The starting design was a 65-residue minibinder whose three helices sat against strands and loops of YosS, the deoxyuridine 5'-triphosphate nucleotidohydrolase of the SPbeta prophage. All structures and binding outcomes here were computed, not measured.

Target sequence: MQIKIKYLDETQTRINKMEQGDWIDLRAAEDVAIKKDEFKLVPLGVAMELPEGYEAHVVPRSSTYKNFGVIQTNSMGVIDESYKGDNDFWFFPAYALRDTKIKKGDRICQFRIMKKMPAVDLIEVDRLGNGDRGGHGSTGTK

Starting binder: DDDEEEEAREILEELEKEFGPDSLMFKKAKKYFDKFLKTKDPDDRREYLEILKSLLKNYYYFAGR

Predicted starting complex, target first:
């Protein structure tokens, strides 16, 4: 399966799928300084054409807050298959909880691809007709 | 014509405000803005304006609100 990738310029570190793991690291395309309580889009220096019927999901790395003091404001970036133009570059929307400087090449987030949701028809019913699974305390005596 | 040039300037100003004057995205927008002003080919002129519009639209795609 192939993903076509276009880099913003020739200075961008090329990215690769690691054999182990489902996520590919993405890097800041340039230095970005963000003051505490401010928001910036961090350019990731890539544009992609995803395989037909796929979308991409972008999330922080486990270390993103520790290393950079930022959170991703959209919770998860969803890049749909139509976002495939030559100027459809990717960004990490960062809110800073402290003054921080993200350096060019820093691995700030990661992505994976997934098949799009199939067509779904929601059918309203009065009852599901199944036994209850049980809640959190279903095994407890408290 | 004058409306298109004013629209292009407004896009460039917004991108400068949101990304900063030293950012890669503003520099890319400035490059297409300069091409927009310089070209005499109406198809190229339209293409450059559409690129500028796309760059601003992409900001909203990622920034939310």
């Amino acid at each position: 399966m192939q993903i076509k990738i276009k880099y913003l310029d020739e200075t961008q570190t090329r990215i690769n799928k690691m054999e182990q793991g489902d996520w590919i690291d993405l890097r800041a395309a340039e230095d970005v300084a963000i003051k505490k309580d401010e928001f910036k889009l961090v350019p990731l220096g890539v544009a992609m054409e995803l395989p037909e019927g796929y979308e991409a999901h972008v999330v922080p790395r486990s270390s993103t807050y520790k290393n950079f003091g930022v959170i991703q404001t959209n919770s998860m970036g969803v890049i749909d298959e139509s976002y495939k133009g030559d100027n459809d570059f990717w960004f990490f929307p960062a809110y800073a909880l402290r003054d921080t400087k993200i350096k060019k090449g820093d691995r700030i987030c990661q992505f994976r691809i997934m098949k799009k949701m199939p067509a779904v028809d929601l059918i309203e019913v009065d009852r599901l007709g199944n036994g209850d699974r049980g809640g959190h305390g279903s095994t407890g005596t408290k | 014509d004058d409306d298109e040039e004013e629209e292009a300037r407004e896009i460039l100003e917004e991108l400068e405000k949101e990304f900063g004057p030293d950012s890669l995205m503003f520099k890319k927008a400035k490059k297409y803005f300069d091409k927009f002003l310089k070209t005499k080919d109406p198809d190229d002129r339209r293409e450059y304006l559409e690129i500028l519009k796309s760059l601003l639209k992409n900001y909203y795609y990622f920034a939310g609100r």

From helix 1, the binder's F19 touched target L41 and F91. Helix 2 laid L24, M25 and K28 across a patch that included target L8, E30 and F89. Helix 3 brought N58, Y59, Y61, F62 and A63 to the surface around target F39, L41 and Y83.

The first design combined I51→M and N58→V in helix 3, and predicted affinity fell. N58 had hydrogen-bonded to target Y83, D88 and the backbone of N87. Valine's side chain cannot make such bonds, and it leaned on target F91 instead. Position 51 gave up only a glancing contact, so the lost bonds seemed the likelier cause, though neither swap was tested alone.

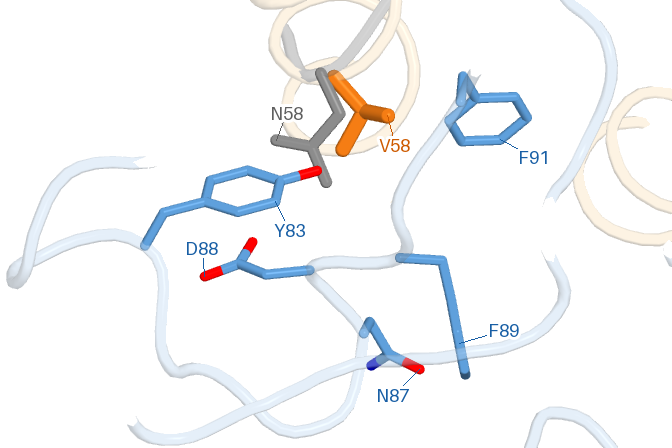
N58→V near target Y83, N87, D88 and F91, with the old side chain gray, the new one orange and target residues blue. Here and below, any dashes link polar atoms that lie close in one sampled model; only those that persist from model to model count as bonds in the text.

Back on the starting design, F62→Q in helix 3 was predicted to destabilize the complex greatly. The phenylalanine ring had nestled among target L41, I79, Y83, W90 and F91. Glutamine still touched L41 and F91 and added hydrogen bonds to Y83 and the target backbone, but these apparently could not replace a ring in a hydrophobic pocket.

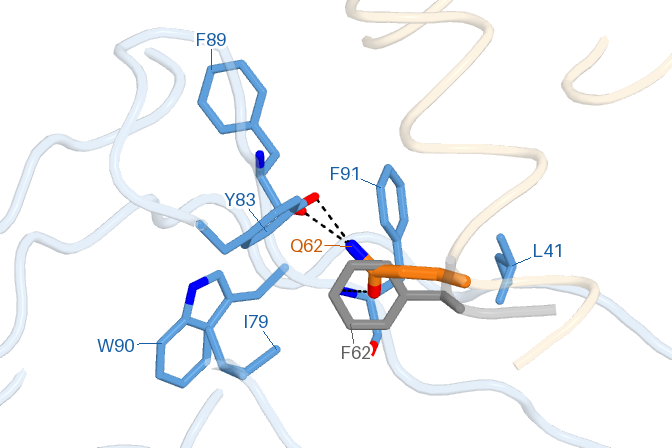
F62→Q among target L41, I79, Y83, W90 and F91.

L55→Q, also in helix 3, left predicted affinity about level and was not kept. Leucine had only grazed target N87, and glutamine found no lasting partner, so there was probably little to lose.

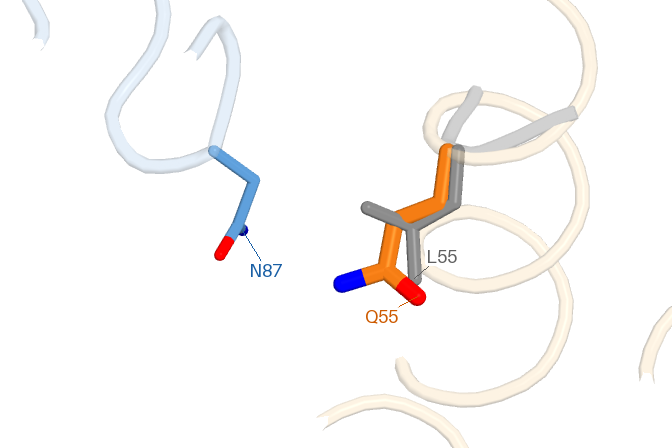
L55→Q beside target N87.

With F62→L, predicted affinity fell sharply. The binder could not be placed reliably, leaving no new contacts to inspect. Leucine is hydrophobic but smaller than phenylalanine and not flat, which suggested that oiliness alone did not satisfy the pocket.

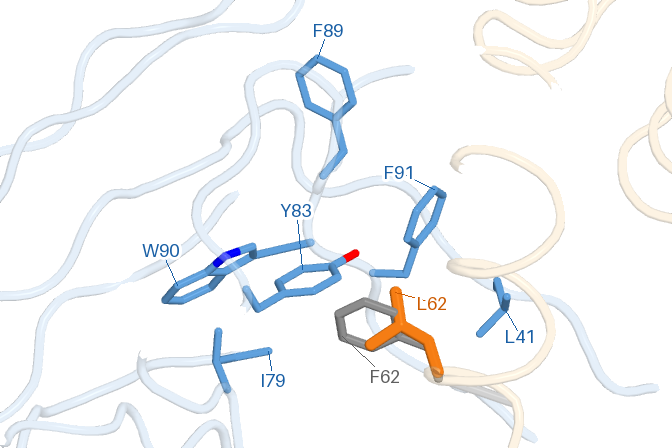
F62→L with target L41, I79, Y83 and F91.

The helix 3 swap Y59→W made little difference to predicted stability, and tyrosine stayed. Either aromatic ring rested on target L41, and the larger one reached nothing new. Nearby, binder N58 lost its hydrogen bond to target D88.

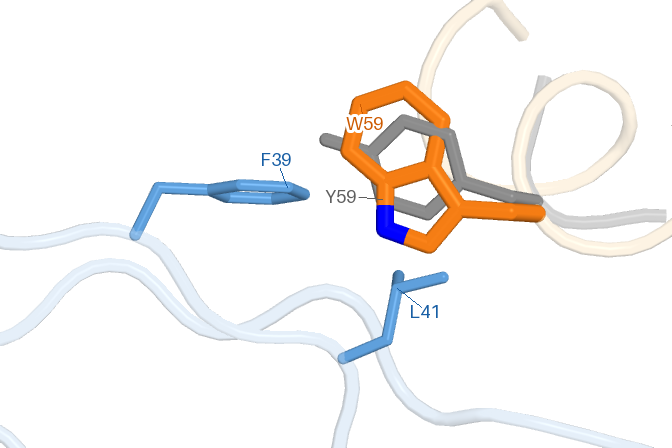
Y59→W beside target F39 and L41.

Pairing L24→H in helix 2 with N58→M was predicted to destabilize the complex severely, and no dependable pose emerged. Histidine put a polar ring where leucine had lain against target L8, A29 and E30, while methionine removed the hydrogen-bonding amide of N58. Either or both could have been responsible.

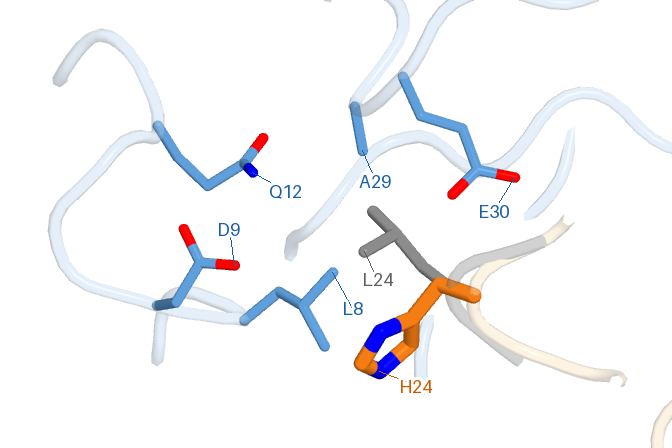
L24→H near target L8, A29 and E30.

Predicted affinity fell steeply with F62→I, and the binder's position became uncertain. Isoleucine branches close to the backbone and probably could not fill the space the ring had occupied between target L41, I79 and Y83.

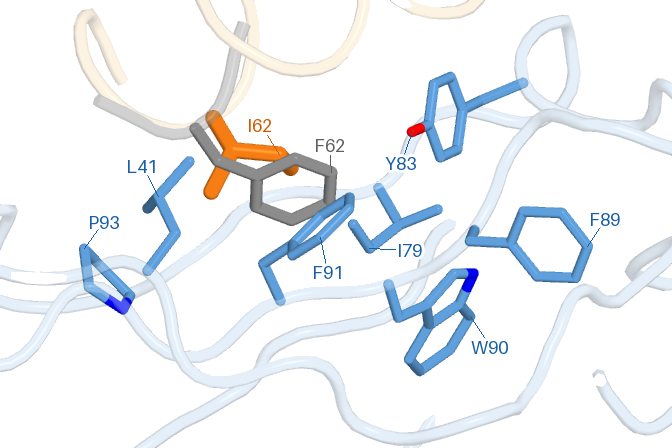
F62→I among target L41, I79, Y83, F91 and P93.

F62→V likewise brought a large fall in predicted affinity, with no trustworthy pose. Valine is smaller still, so it would presumably leave more of the pocket empty.

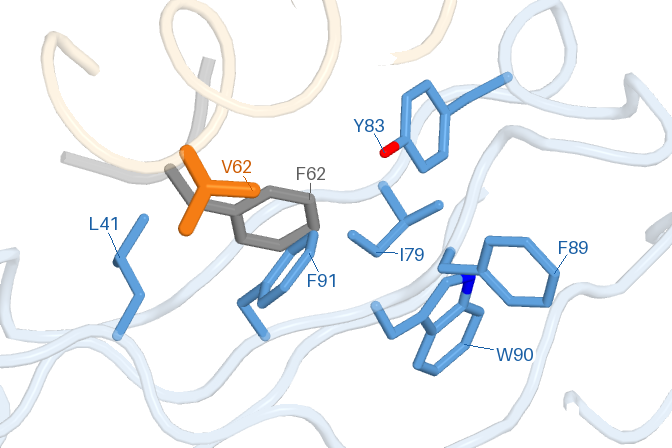
F62→V with target L41, I79, Y83 and F91.

With K28→Y in helix 2, predicted affinity rose sharply. Lysine had touched only target F89. Tyrosine kept that contact, spread onto target L8 and N87, and hydrogen-bonded to N87, while binder M25 also reached F89. A ring with a polar tip seemed well suited to this partly oily, partly polar patch. This became the best design so far and the base for what followed.

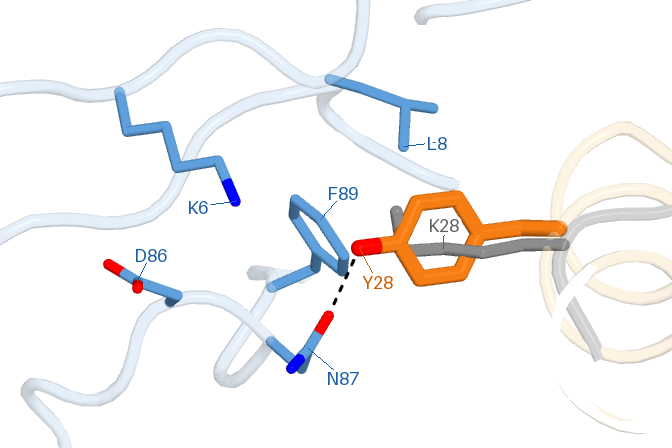
K28→Y near target L8, N87 and F89.

D41→S, in a binder loop, left predicted affinity essentially unchanged and was dropped. Neither side chain made lasting contact with the target.

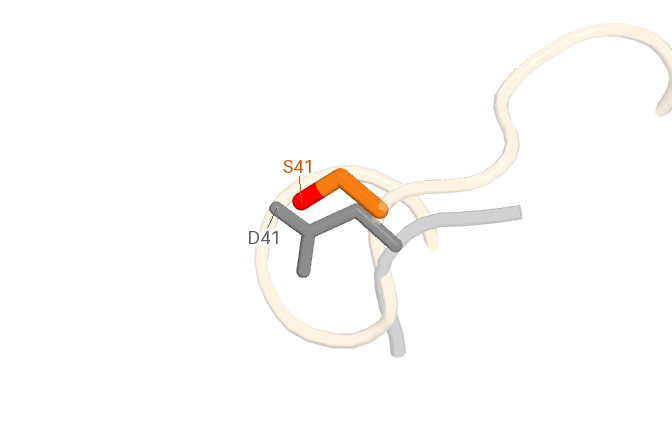
D41→S, with no target residue near enough to show.

N58→Y was predicted to destabilize the complex badly. Tyrosine lay against target L41 and F91, abandoning the hydrogen bonds to Y83, N87 and D88. Binder F19 and Y59 both lost touch with target L41, suggesting that the bulky ring crowded its neighbors.

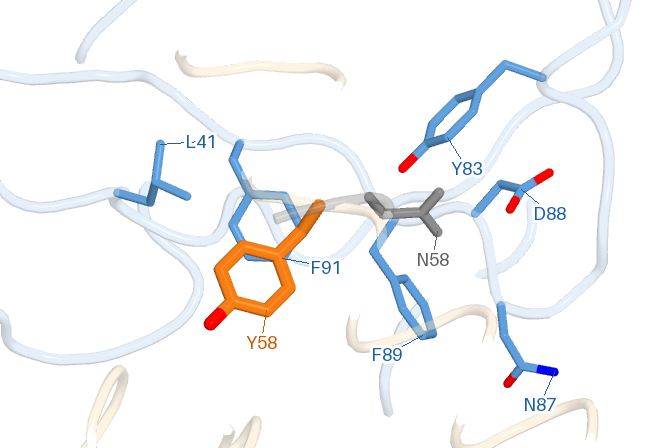
N58→Y among target L41, Y83, N87, D88 and F91.

A design carrying S23→V, in the loop before helix 2, and Y59→N saw predicted affinity fall steeply. It could not be positioned with confidence. Serine had merely brushed target E30, whereas tyrosine had covered target L41. Losing that ring was a plausible cause, but the two effects could not be separated.

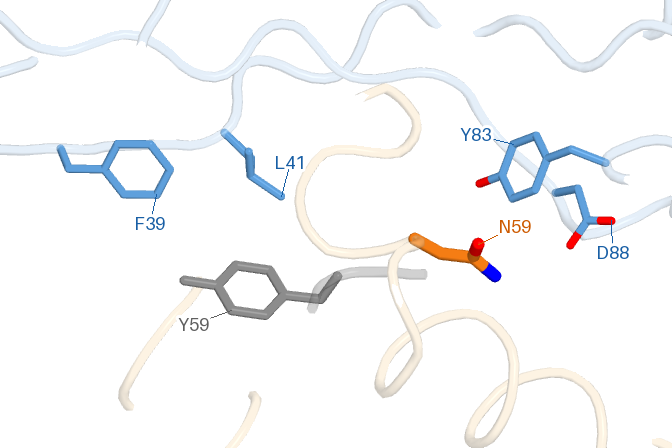
Y59→N laid onto the earlier design's pose, near target F39 and L41.

Predicted affinity fell with Y28→L. Leucine held on to target F89 but not L8 or N87, and binder M25 slipped off F89. Much as with the original lysine, the side chain seemed to lack tyrosine's broad face and well-placed hydroxyl.

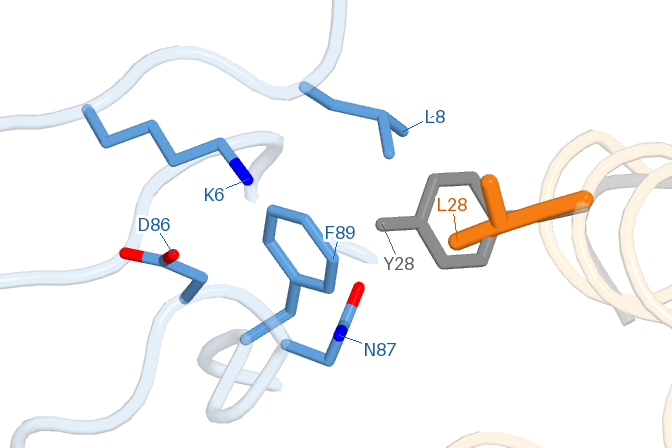
Y28→L near target L8, N87 and F89.

Together, L24→R and the helix 3 swap A63→L were predicted to destabilize the complex. Arginine gained a salt bridge to target D9 and hydrogen bonds to T11 and Q12, and leucine touched target L41 as well as F39. However, arginine also sat near the like-charged target K104, and binder N58 and Y61 lost hydrogen bonds to target Y83 and V78, respectively. Those costs may have outweighed the gains, though neither swap could be singled out.

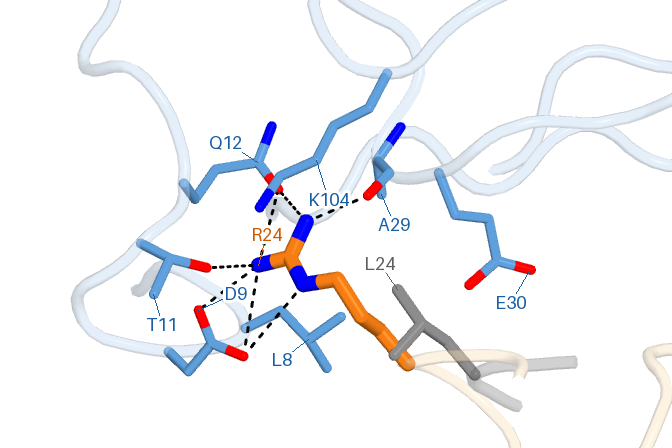
L24→R among target D9, T11, Q12, E30 and K104.

S23→T with L24→I was predicted to stabilize the complex. Threonine, like serine, only skimmed target E30. Isoleucine kept the contacts with target L8 and E30, including the backbone hydrogen bond to E30, and traded A29 for P43, while binder F19 let go of target L41. The branched shape may have fitted better, but the credit belonged to the pair. Both joined Y28 in the best design so far.

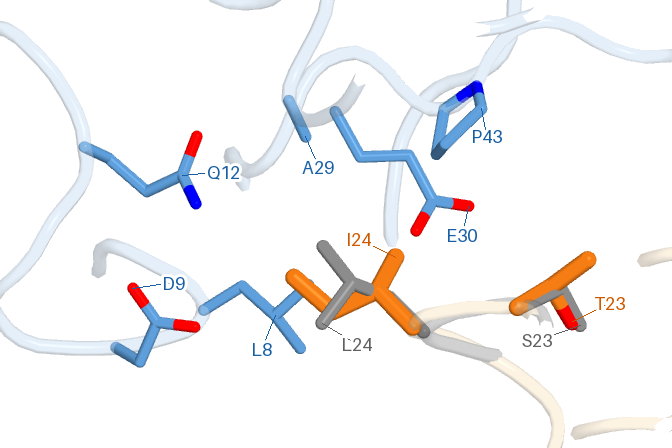
L24→I and S23→T near target L8, A29, E30 and P43.

On that background, N58→S left predicted affinity about the same and was not carried forward. Serine kept the hydrogen bond to target Y83 but not those to N87 and D88, and binder L55 met target F89. A small polar group reaching Y83 appeared to be enough.

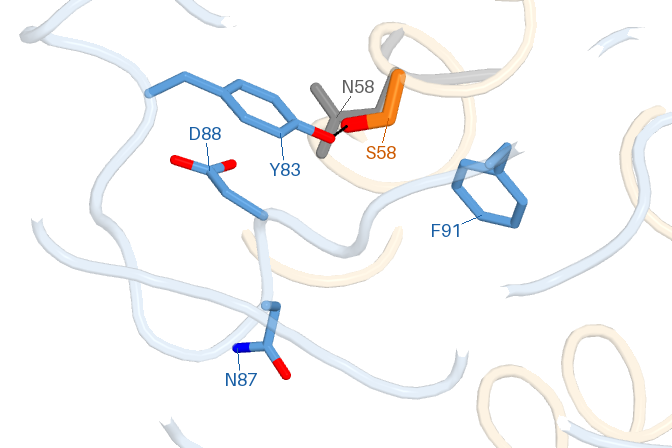
N58→S beside target Y83, N87 and D88.

Repeated on the best design so far, F62→V again made predicted affinity fall sharply. This time the contacts could be read: valine touched target L41 and F91 but missed I79 and Y83. Binder N58, Y61 and A63 also lost contacts, as though the ring had steadied this whole stretch of helix.

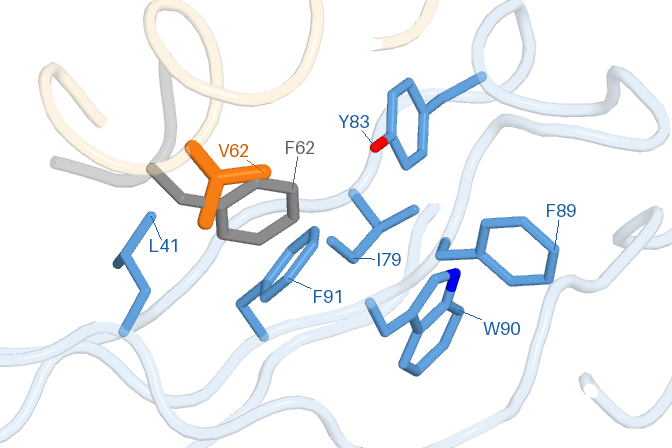
F62→V among target L41, I79, Y83 and F91.

Combining L55→Y with F62→L was predicted to destabilize the complex greatly. Leucine also failed to reach target I79 and Y83. The new tyrosine settled on target N87, while binder Y28 lost its hold there. F62→L alone had already been costly on the starting design, though competition for N87 may have contributed.

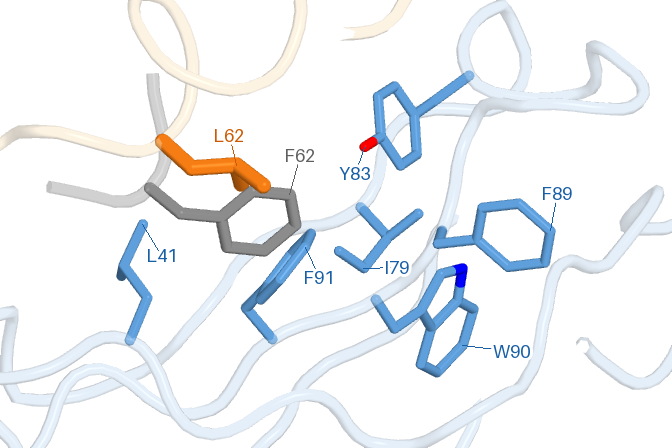
F62→L among target L41, I79, Y83 and F91.

The best design overall carried S23→T, L24→I and K28→Y, with a confidently modelled interface and predicted affinity far above that of the start.

Final binder: DDDEEEEAREILEELEKEFGPDTIMFKYAKKYFDKFLKTKDPDDRREYLEILKSLLKNYYYFAGR

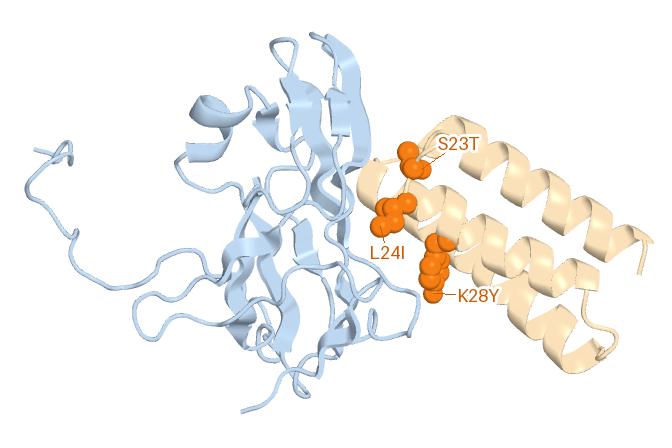
The final complex, with the target pale blue, the binder pale orange and side chains changed from the start as orange spheres.

For this target, the predictions favored phenylalanine at binder position 62, in the pocket formed by target L41, I79, Y83 and F91. At 28 they favored tyrosine, spanning target L8 and F89 while hydrogen-bonding to N87. Position 58 did best with a small polar side chain, asparagine or serine, bonded to target Y83. Isoleucine at 24, against target L8 and P43, was favored together with threonine at 23, and either tyrosine or tryptophan served at 59, over target L41. Binder positions 41 and 55 tolerated the polar swaps tried.

The predictions argued against aliphatic or polar replacements at 62 and against giving up the ring at 28. Designs with bulky or hydrophobic residues at 58 also fared poorly, as did those with histidine or arginine at 24 or asparagine at 59, although of these only tyrosine at 58 was tested alone. Extra hydrogen bonds were not enough to raise predicted affinity when the established contacts of helix 3 suffered.